# A nanobody against an ArnR1-like winged helix-turn-helix domain

The starting design is a 120-residue nanobody that rests all three of its CDR loops on an ArnR1-like winged helix-turn-helix domain-containing protein, of which the sequence here may be a single domain. Every structure and outcome below reflects a computational prediction, not a laboratory measurement.

Target sequence: MPELEKELLTTTGRLLLFLGRSGGLATFTDVRRVIGSQIYYALKQAITLGLVVEEEEGRRIRLTERGRILAECLARCF

Starting nanobody: QVQLQESGGGLVQPGGSLRLSCTASESIDFIYNMGWYRQISGKERELVARIYKLSGRIDYSDSVKGRFTITRDNTKNTVYLQMNSLKRGDTAVYYCNALGFLDDDDVDIWGQGTQVTVSS

Here is the predicted structure of the unmutated complex.
Amino acid sequence: MPELEKELLTTTGRLLLFLGRSGGLATFTDVRRVIGSQIYYALKQAITLGLVVEEEEGRRIRLTERGRILAECLARCF
Amino acid sequence: QVQLQESGGGLVQPGGSLRLSCTASESIDFIYNMGWYRQISGKERELVARIYKLSGRIDYSDSVKGRFTITRDNTKNTVYLQMNSLKRGDTAVYYCNALGFLDDDDVDIWGQGTQVTVSS
């Protein structure tokens, strides 16, 4: 349920879940549309934690192996 | 309308230094990366240096590594290219580039170009 994800996950957690459901890779535009105004904070945090990397000169966001594992774990609950 | 304001450049002797600056207008929503490309006469435009907004990662071409340094002003959409130990082979038009996001679209913005000439 989208409401449950929004209430129980941080924006960074929602980012990981979305990327995991997107095959581990999404455009900045698609992430922006899903995550909204907190995208910059969430992406910065995810990069700092080693969960995502910038790809295609920053136009795309890719899960690292560690990020993929966490995203898969989250997907079992939502 | 997003625009880039470039400054710097000019004529220097081999071994000299120059500093380029580039500022993107405040109308852009987000910048993925900013930096410089150059076009040496008779060649294709090539990457010189770029810096990523989120990670701070920097890419340099091999031909300038150790001699050029890109930095940014975190309070502005401004980047600087410090060019040291200039060689005649660095003579080119240097173009500022910003790849970013505006109004739900990617935008690729280029400056007018700045001539750098290394000659004695």

Numbering runs sequentially along each chain, without an antibody scheme. Target residues are always marked as such, and all others belong to the binder.

In CDR1, F30 lies against the helical aromatics, target F28 and Y40. Y32 spans target F28, G58 and R59, and N33 hydrogen-bonds to the backbone of target E57, a loop residue. In CDR2, R50 forms a salt bridge with target E57, Y52 covers target E54 and E57, L54 meets hydrophobic target L43 and I47, and S55 hydrogen-bonds to target E54 on a strand. In CDR3, L99 touches target E57 and R59, F101 leans on target F28, T29 and R32, and D106 sits against target R59.

Each trial mutates the working design, the best one so far.

## Trial 1: N33S

Compared with the starting nanobody, N33S is predicted to be better. The smaller serine keeps the hydrogen bond to the backbone of target E57. Nearby, R57 gains a hydrogen bond to the backbone of target E54, while R50 loses its salt bridge with target E57. A shorter polar side chain may let CDR2 settle more comfortably against the target. N33S enters the working design.

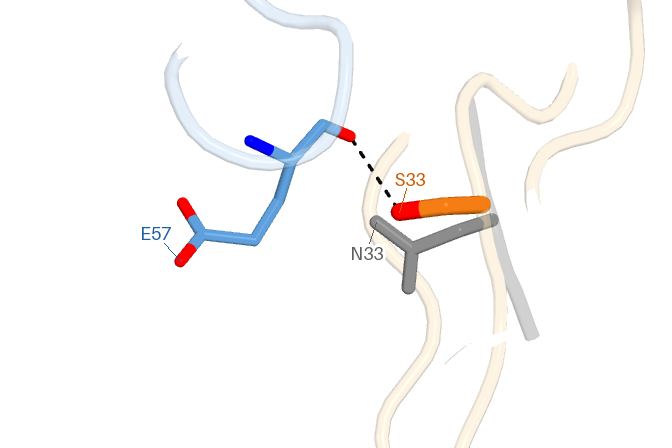
N33S beside target E57, with the old side chain in gray, the new one in orange and target residues in blue. In every panel, a dashed line is a polar contact in that particular model; the text follows the consensus of the predictions, so the two can differ.

## Trial 2: S33T, Y52R and F101P

The S33T, Y52R, F101P form is predicted to grip the target far less tightly. It has no reliable placement, so its new contacts are unknown. Threonine adds a branch beside target E57, arginine replaces the ring covering target E54, E57 and G58, and proline constrains CDR3 where phenylalanine met target F28 and R32. Any of these could be responsible, and none is kept.

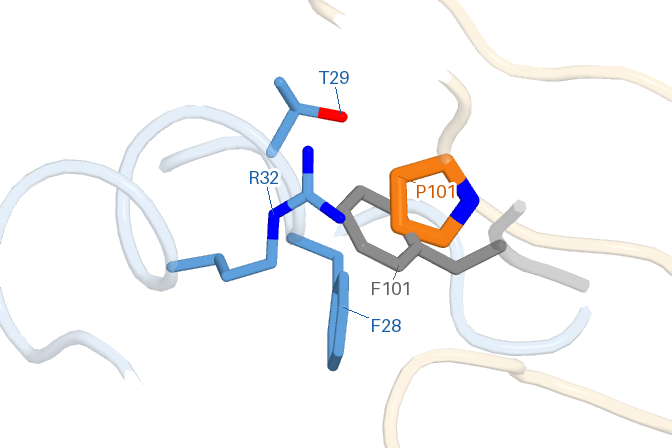
F101P with target F28, T29 and R32.

## Trial 3: Y32N, L99E and F101Y

Once Y32N, L99E and F101Y are made, the predicted interaction is severely undermined, and the binder cannot be placed with confidence. Asparagine offers much less surface than the tyrosine spanning target F28, G58 and R59. Glutamate at 99 could pair with target R59 but also be repelled by target E57, and Y101 adds a hydroxyl to the ring that met target F28 and R32. Their effects cannot be separated, and all are dropped.

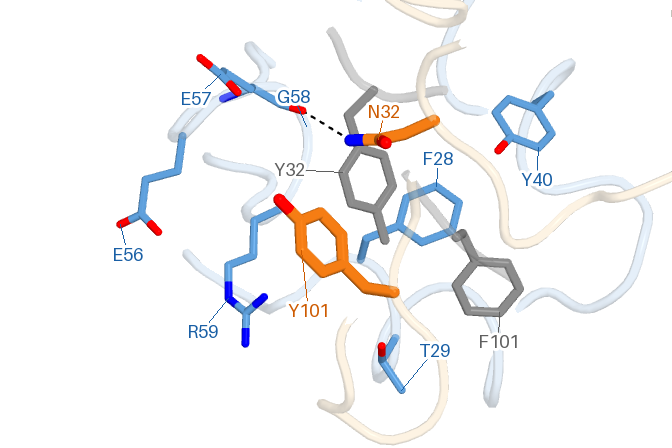
Y32N and F101Y near target F28, T29, Y40 and E56 to R59.

## Trial 4: Y32L

Against the working design, Y32L is predicted to be worse. Leucine still touches target F28 but no longer reaches target G58 or R59. L54 also loses target I47, although D104 gains a salt bridge with target R32. In this setting, tyrosine's longer, flatter side chain seems useful for linking the helix to the loop and strand. Y32 stays.

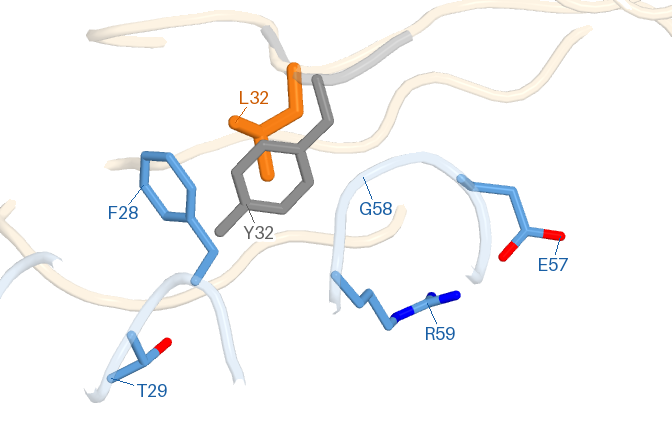
Y32L among target F28, T29, E57, G58 and R59.

## Trial 5: F30Y and D104Q

The F30Y, D104Q form is expected to hold the target less tightly. Y30 meets target F28 and Y40 just as phenylalanine does, and CDR3 position 104 only grazes target T29 either way. The contacts do not explain the decline. A poorly accommodated hydroxyl or the lost negative charge might, but neither mutation is retained.

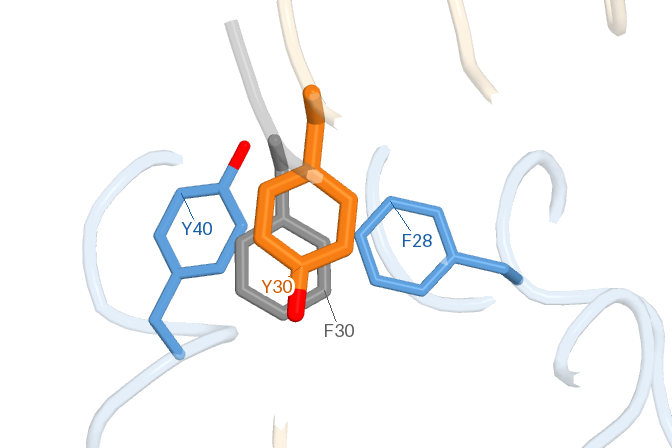
F30Y with target F28 and Y40.

## Trial 6: I58T, L99I and D106E

With I58T, L99I and D106E in place, the modelled interaction is strengthened. Position 58, in CDR2, makes no lasting target contact before or after. I99 keeps leucine's contacts with target E57 and R59, and E106 forms a salt bridge with target R59, as D106 does in the working design.

Elsewhere, D104 gains a salt bridge with target R32, and F101 loses target F28. A small shift of CDR3 toward better charge pairing is plausible, though no single mutation can take the credit. All three are carried forward.

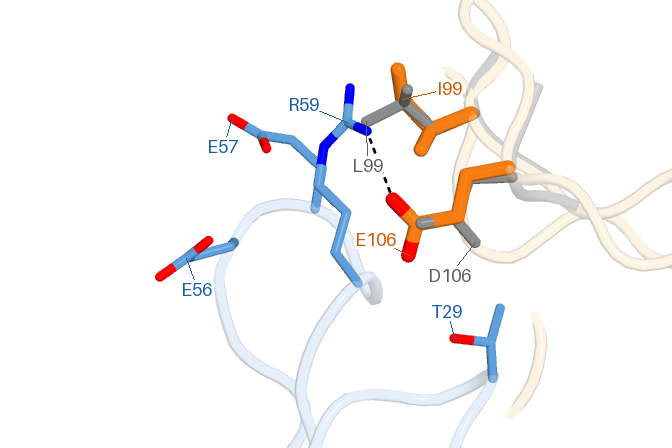
L99I and D106E near target T29, E56, E57 and R59.

## Trial 7: E106D

The reversion E106D is predicted to be about equivalent to the working design. The shorter aspartate still touches target R59 but loses the salt bridge, while F101 regains target F28. These changes may offset each other, and they suggest that glutamate's extra length is not the main source of the previous gain. E106 remains.

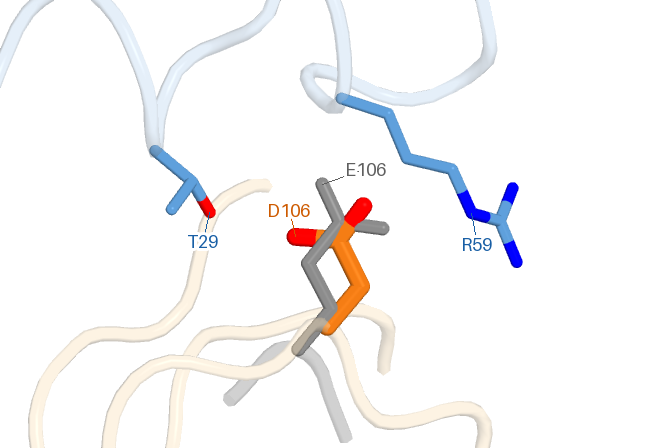
E106D with target T29 and R59.

## Trial 8: L54W

The L54W form is predicted to grip the target less tightly. Tryptophan retains target L43 and I47 and adds target Y40 and K44, and F101 again reaches target F28. However, the backbone hydrogen bond from position 54 switches from target K44 to target E54. The large ring may push CDR2 out of its preferred position, so touching more of the target need not mean fitting it better. L54 is kept.

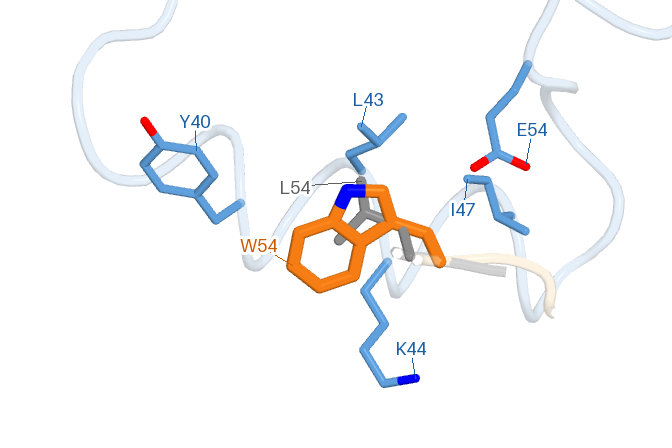
L54W among target Y40, L43, K44, I47 and E54.

## Trial 9: Y32L and I99F

After Y32L and I99F, the predicted interaction is roughly preserved. L32 touches target F28, Y40 and G58 but not target R59, while F99 keeps target E57 and R59. F30 loses both its aromatic partners. S33 now rests against target E57, Y52 trades its contact with target G58 for a hydrogen bond to the backbone of target E57, and F101 reaches target F28.

Y32L alone was unfavorable, so the larger F99 may compensate, though the working design has also changed since then. Neither mutation is adopted.

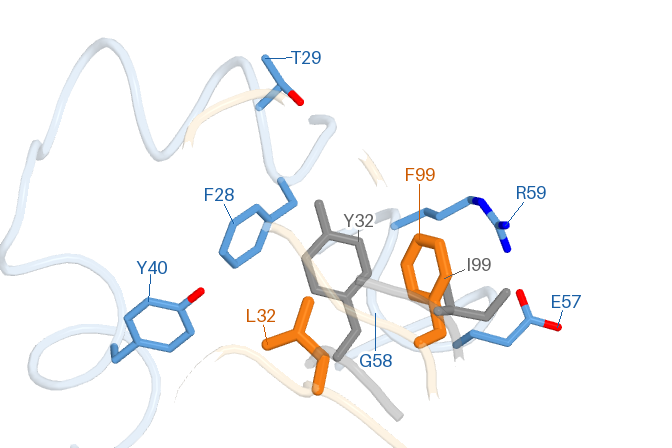
Y32L and I99F with target F28, T29, Y40, E57, G58 and R59.

## Trial 10: K53S and F101M

Relative to the working design, K53S with F101M is predicted to be better. CDR2 position 53 only brushes target E54, whether lysine or serine. Where F101 touches target T29 and R32, M101 touches target F28 and R32. Flexible methionine may fit between the aromatic ring and the arginine more easily than a rigid ring does, but K53S could contribute too. Both join the working design.

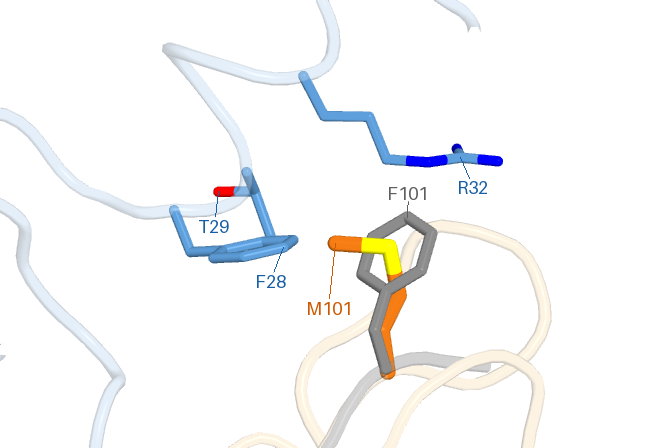
F101M beside target F28, T29 and R32.

## Trial 11: S55P

The S55P form is expected to hold the target much less tightly. Proline keeps the contact with target I47 but has no hydroxyl to hydrogen-bond to target E54. The neighboring L54 also loses its backbone hydrogen bond to target K44, which suggests that proline's rigid ring reshapes this part of CDR2. S55 stays.

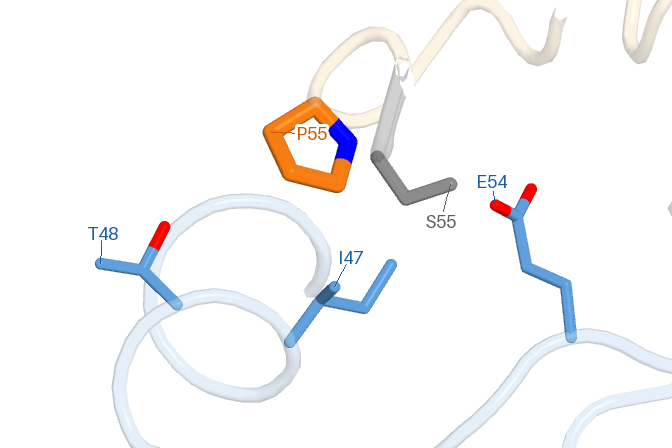
S55P with target I47, T48 and E54.

## Trial 12: F30V, Y32W and E106W

Once F30V, Y32W and E106W are made, the computed interaction is greatly weakened, and no credible arrangement emerges. Valine removes the ring that met target F28 and Y40, W32 adds bulk beside target G58, and W106 cannot form a salt bridge with target R59. Each is a plausible cost, and the set is discarded.

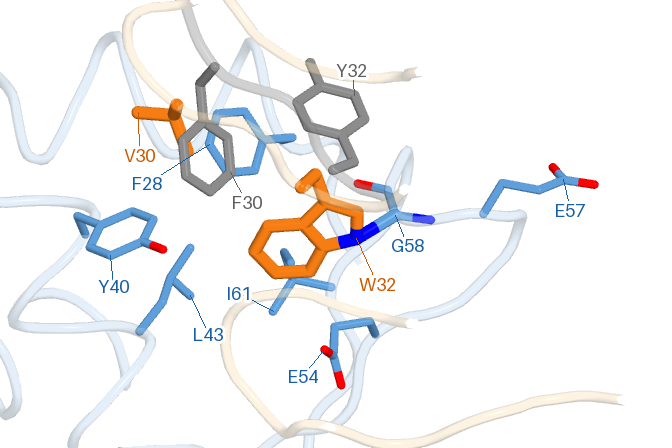
F30V and Y32W near target F28, Y40, L43, E54, E57, G58 and I61.

## Trial 13: S55H

Against the working design, S55H is predicted to be far worse. Histidine preserves both the contact with target I47 and the hydrogen bond to target E54, yet L54 loses its backbone hydrogen bond to target K44, as it does with proline. Bonding to target E54 is therefore not enough. Serine's small size probably also lets the loop sit close to the helix, and it is retained.

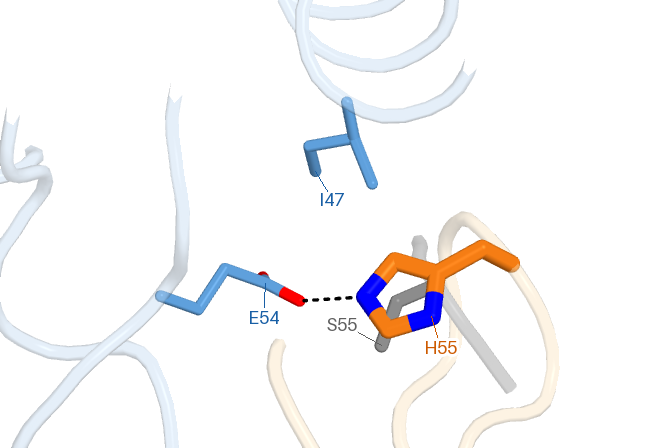
S55H beside target I47 and E54.

## Trial 14: R57P and I99T

The R57P, I99T form is predicted to grip the target far less tightly, with its position left uncertain. Proline replaces the residue that hydrogen-bonds to the backbone of target E54 and may distort CDR2. Threonine puts a smaller, more polar group where isoleucine lies against target E57 and R59. Either could matter, and both are set aside.

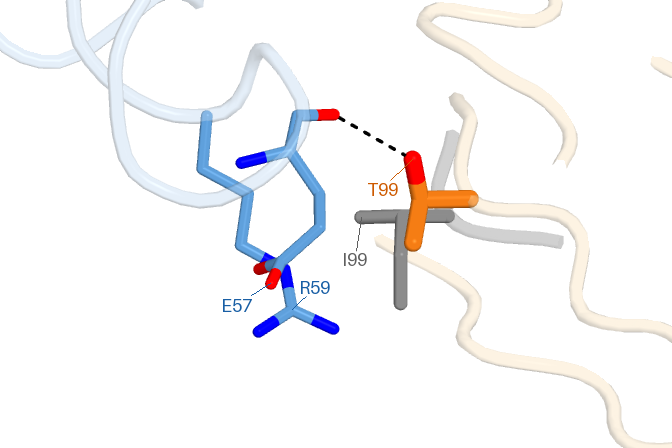
I99T with target E57 and R59.

## Trial 15: Y52H and M101Y

With Y52H and M101Y, the modelled interaction is sharply undermined, leaving no dependable structure to inspect. Histidine has less surface to lay over target E54, E57 and G58, and tyrosine is bulkier and stiffer than the methionine beside target F28 and R32. Neither is tested alone, so the cause stays open. The working design is unchanged.

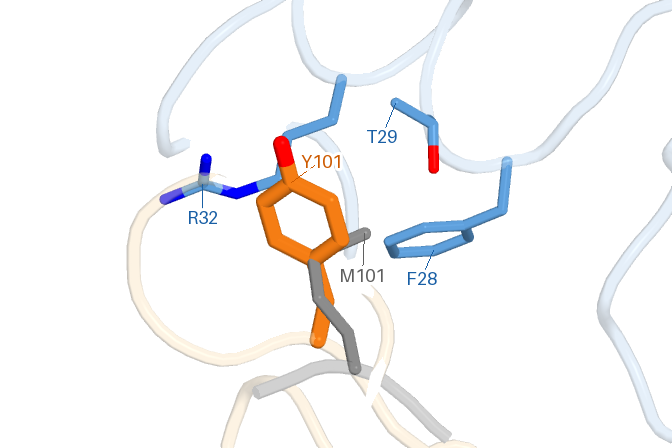
M101Y near target F28, T29 and R32.

## Trial 16: S55H, I99V and D108N

The combination of S55H, I99V and D108N is predicted to be far worse than the working design, and its placement is unresolved. Valine shortens the side chain against target E57 and R59, and asparagine removes the charge behind D108's salt bridge with target R59. Because S55H alone already causes a large drop, this trial says little about the other two. None is carried forward.

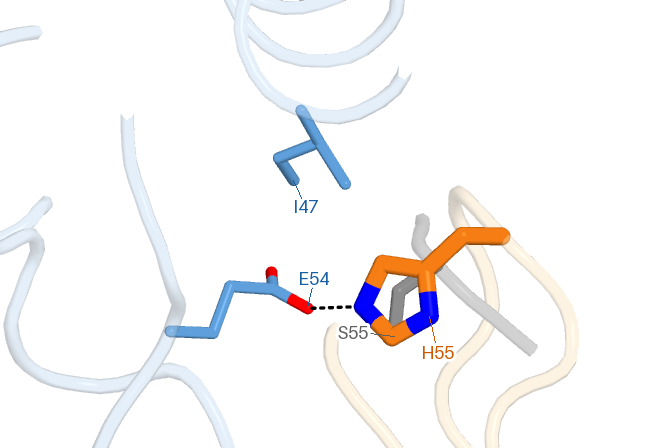
S55H with target I47 and E54.

## Trial 17: Y32H, L54I and E106T

The Y32H, L54I, E106T form is expected to hold the target much less tightly. H32 keeps target F28 and G58 but loses target R59, and T106 touches that arginine without a salt bridge. I54 keeps target L43 and picks up target Y40 and K44, giving up target I47 and the backbone hydrogen bond to target K44. M101 also loses target R32. The decline may reflect loosening across all three loops, and the mutations are not kept.

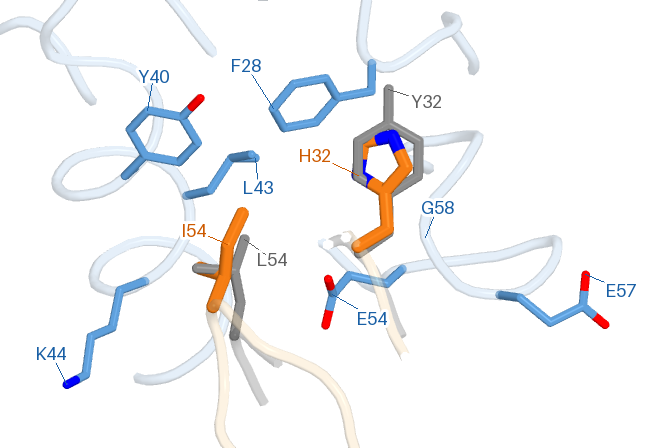
Y32H and L54I among target F28, Y40, L43, K44, E54, E57 and G58.

## Trial 18: Y32S and S33Y

Once Y32S and S33Y are made, the predicted interaction is badly undermined, and the binder has no convincing position. The swap removes the ring spanning target F28, G58 and R59 and places one where a small residue bonds to the backbone of target E57. Lost surface and crowding could both contribute. The working design stands.

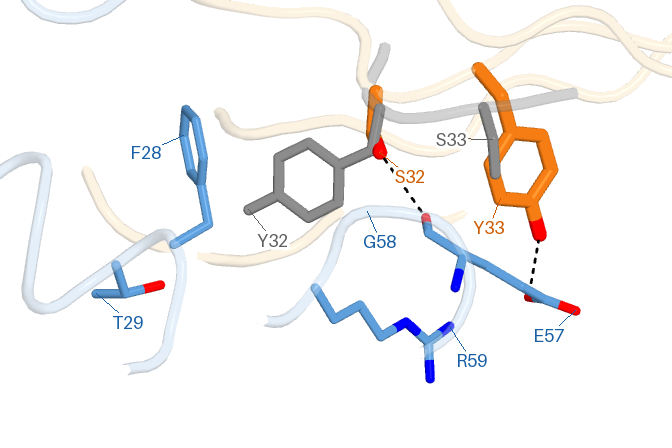
Y32S and S33Y with target F28, T29, E57, G58 and R59.

## The final design

The best design overall is the one from trial 10, carrying N33S, K53S, I58T, L99I, F101M and D106E. It is predicted to be far better than the start, with moderate confidence in its modelled interface.

Final nanobody: QVQLQESGGGLVQPGGSLRLSCTASESIDFIYSMGWYRQISGKERELVARIYSLSGRTDYSDSVKGRFTITRDNTKNTVYLQMNSLKRGDTAVYYCNAIGMLDDDEVDIWGQGTQVTVSS

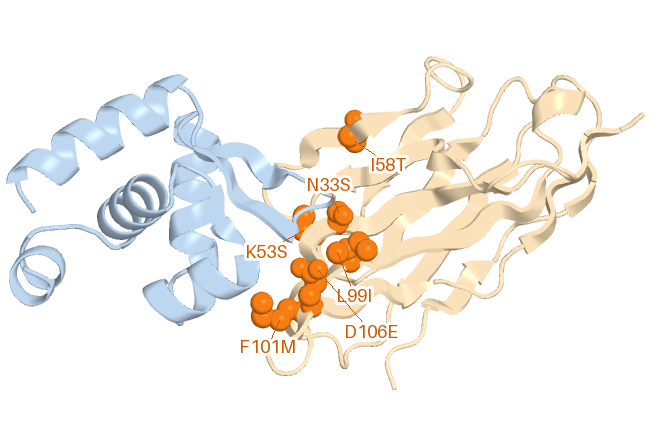
The whole final complex, with the target in pale blue, the binder in pale orange and side chains that differ from the start as orange spheres.

## What this target wants from a binder

The predictions favor nonpolar cover for target F28 and Y40, supplied by F30 and Y32, with M101 between target F28 and R32. Along target E54 to R59, they favor small, polar S33 and a hydrophobic residue at 99, with Y52 providing a broad ring and R57 a hydrogen bond to the target backbone. At target L43, K44 and I47, they favor L54 followed by compact S55, which keeps a hydrogen bond to target E54 while allowing L54's backbone to reach target K44.

The best model also pairs acidic CDR3 residues with the target's arginines: D104 with target R32, and E106 and D108 with target R59. Aspartate serves about as well at 106.

The clearest things to avoid, according to the predictions, are proline or histidine at 55, tryptophan at 54, and leucine at 32 as a lone change. Variants that replace Y52, make position 99 polar or remove a CDR3 acid also fare poorly, but those warnings are less certain because each comes with other mutations.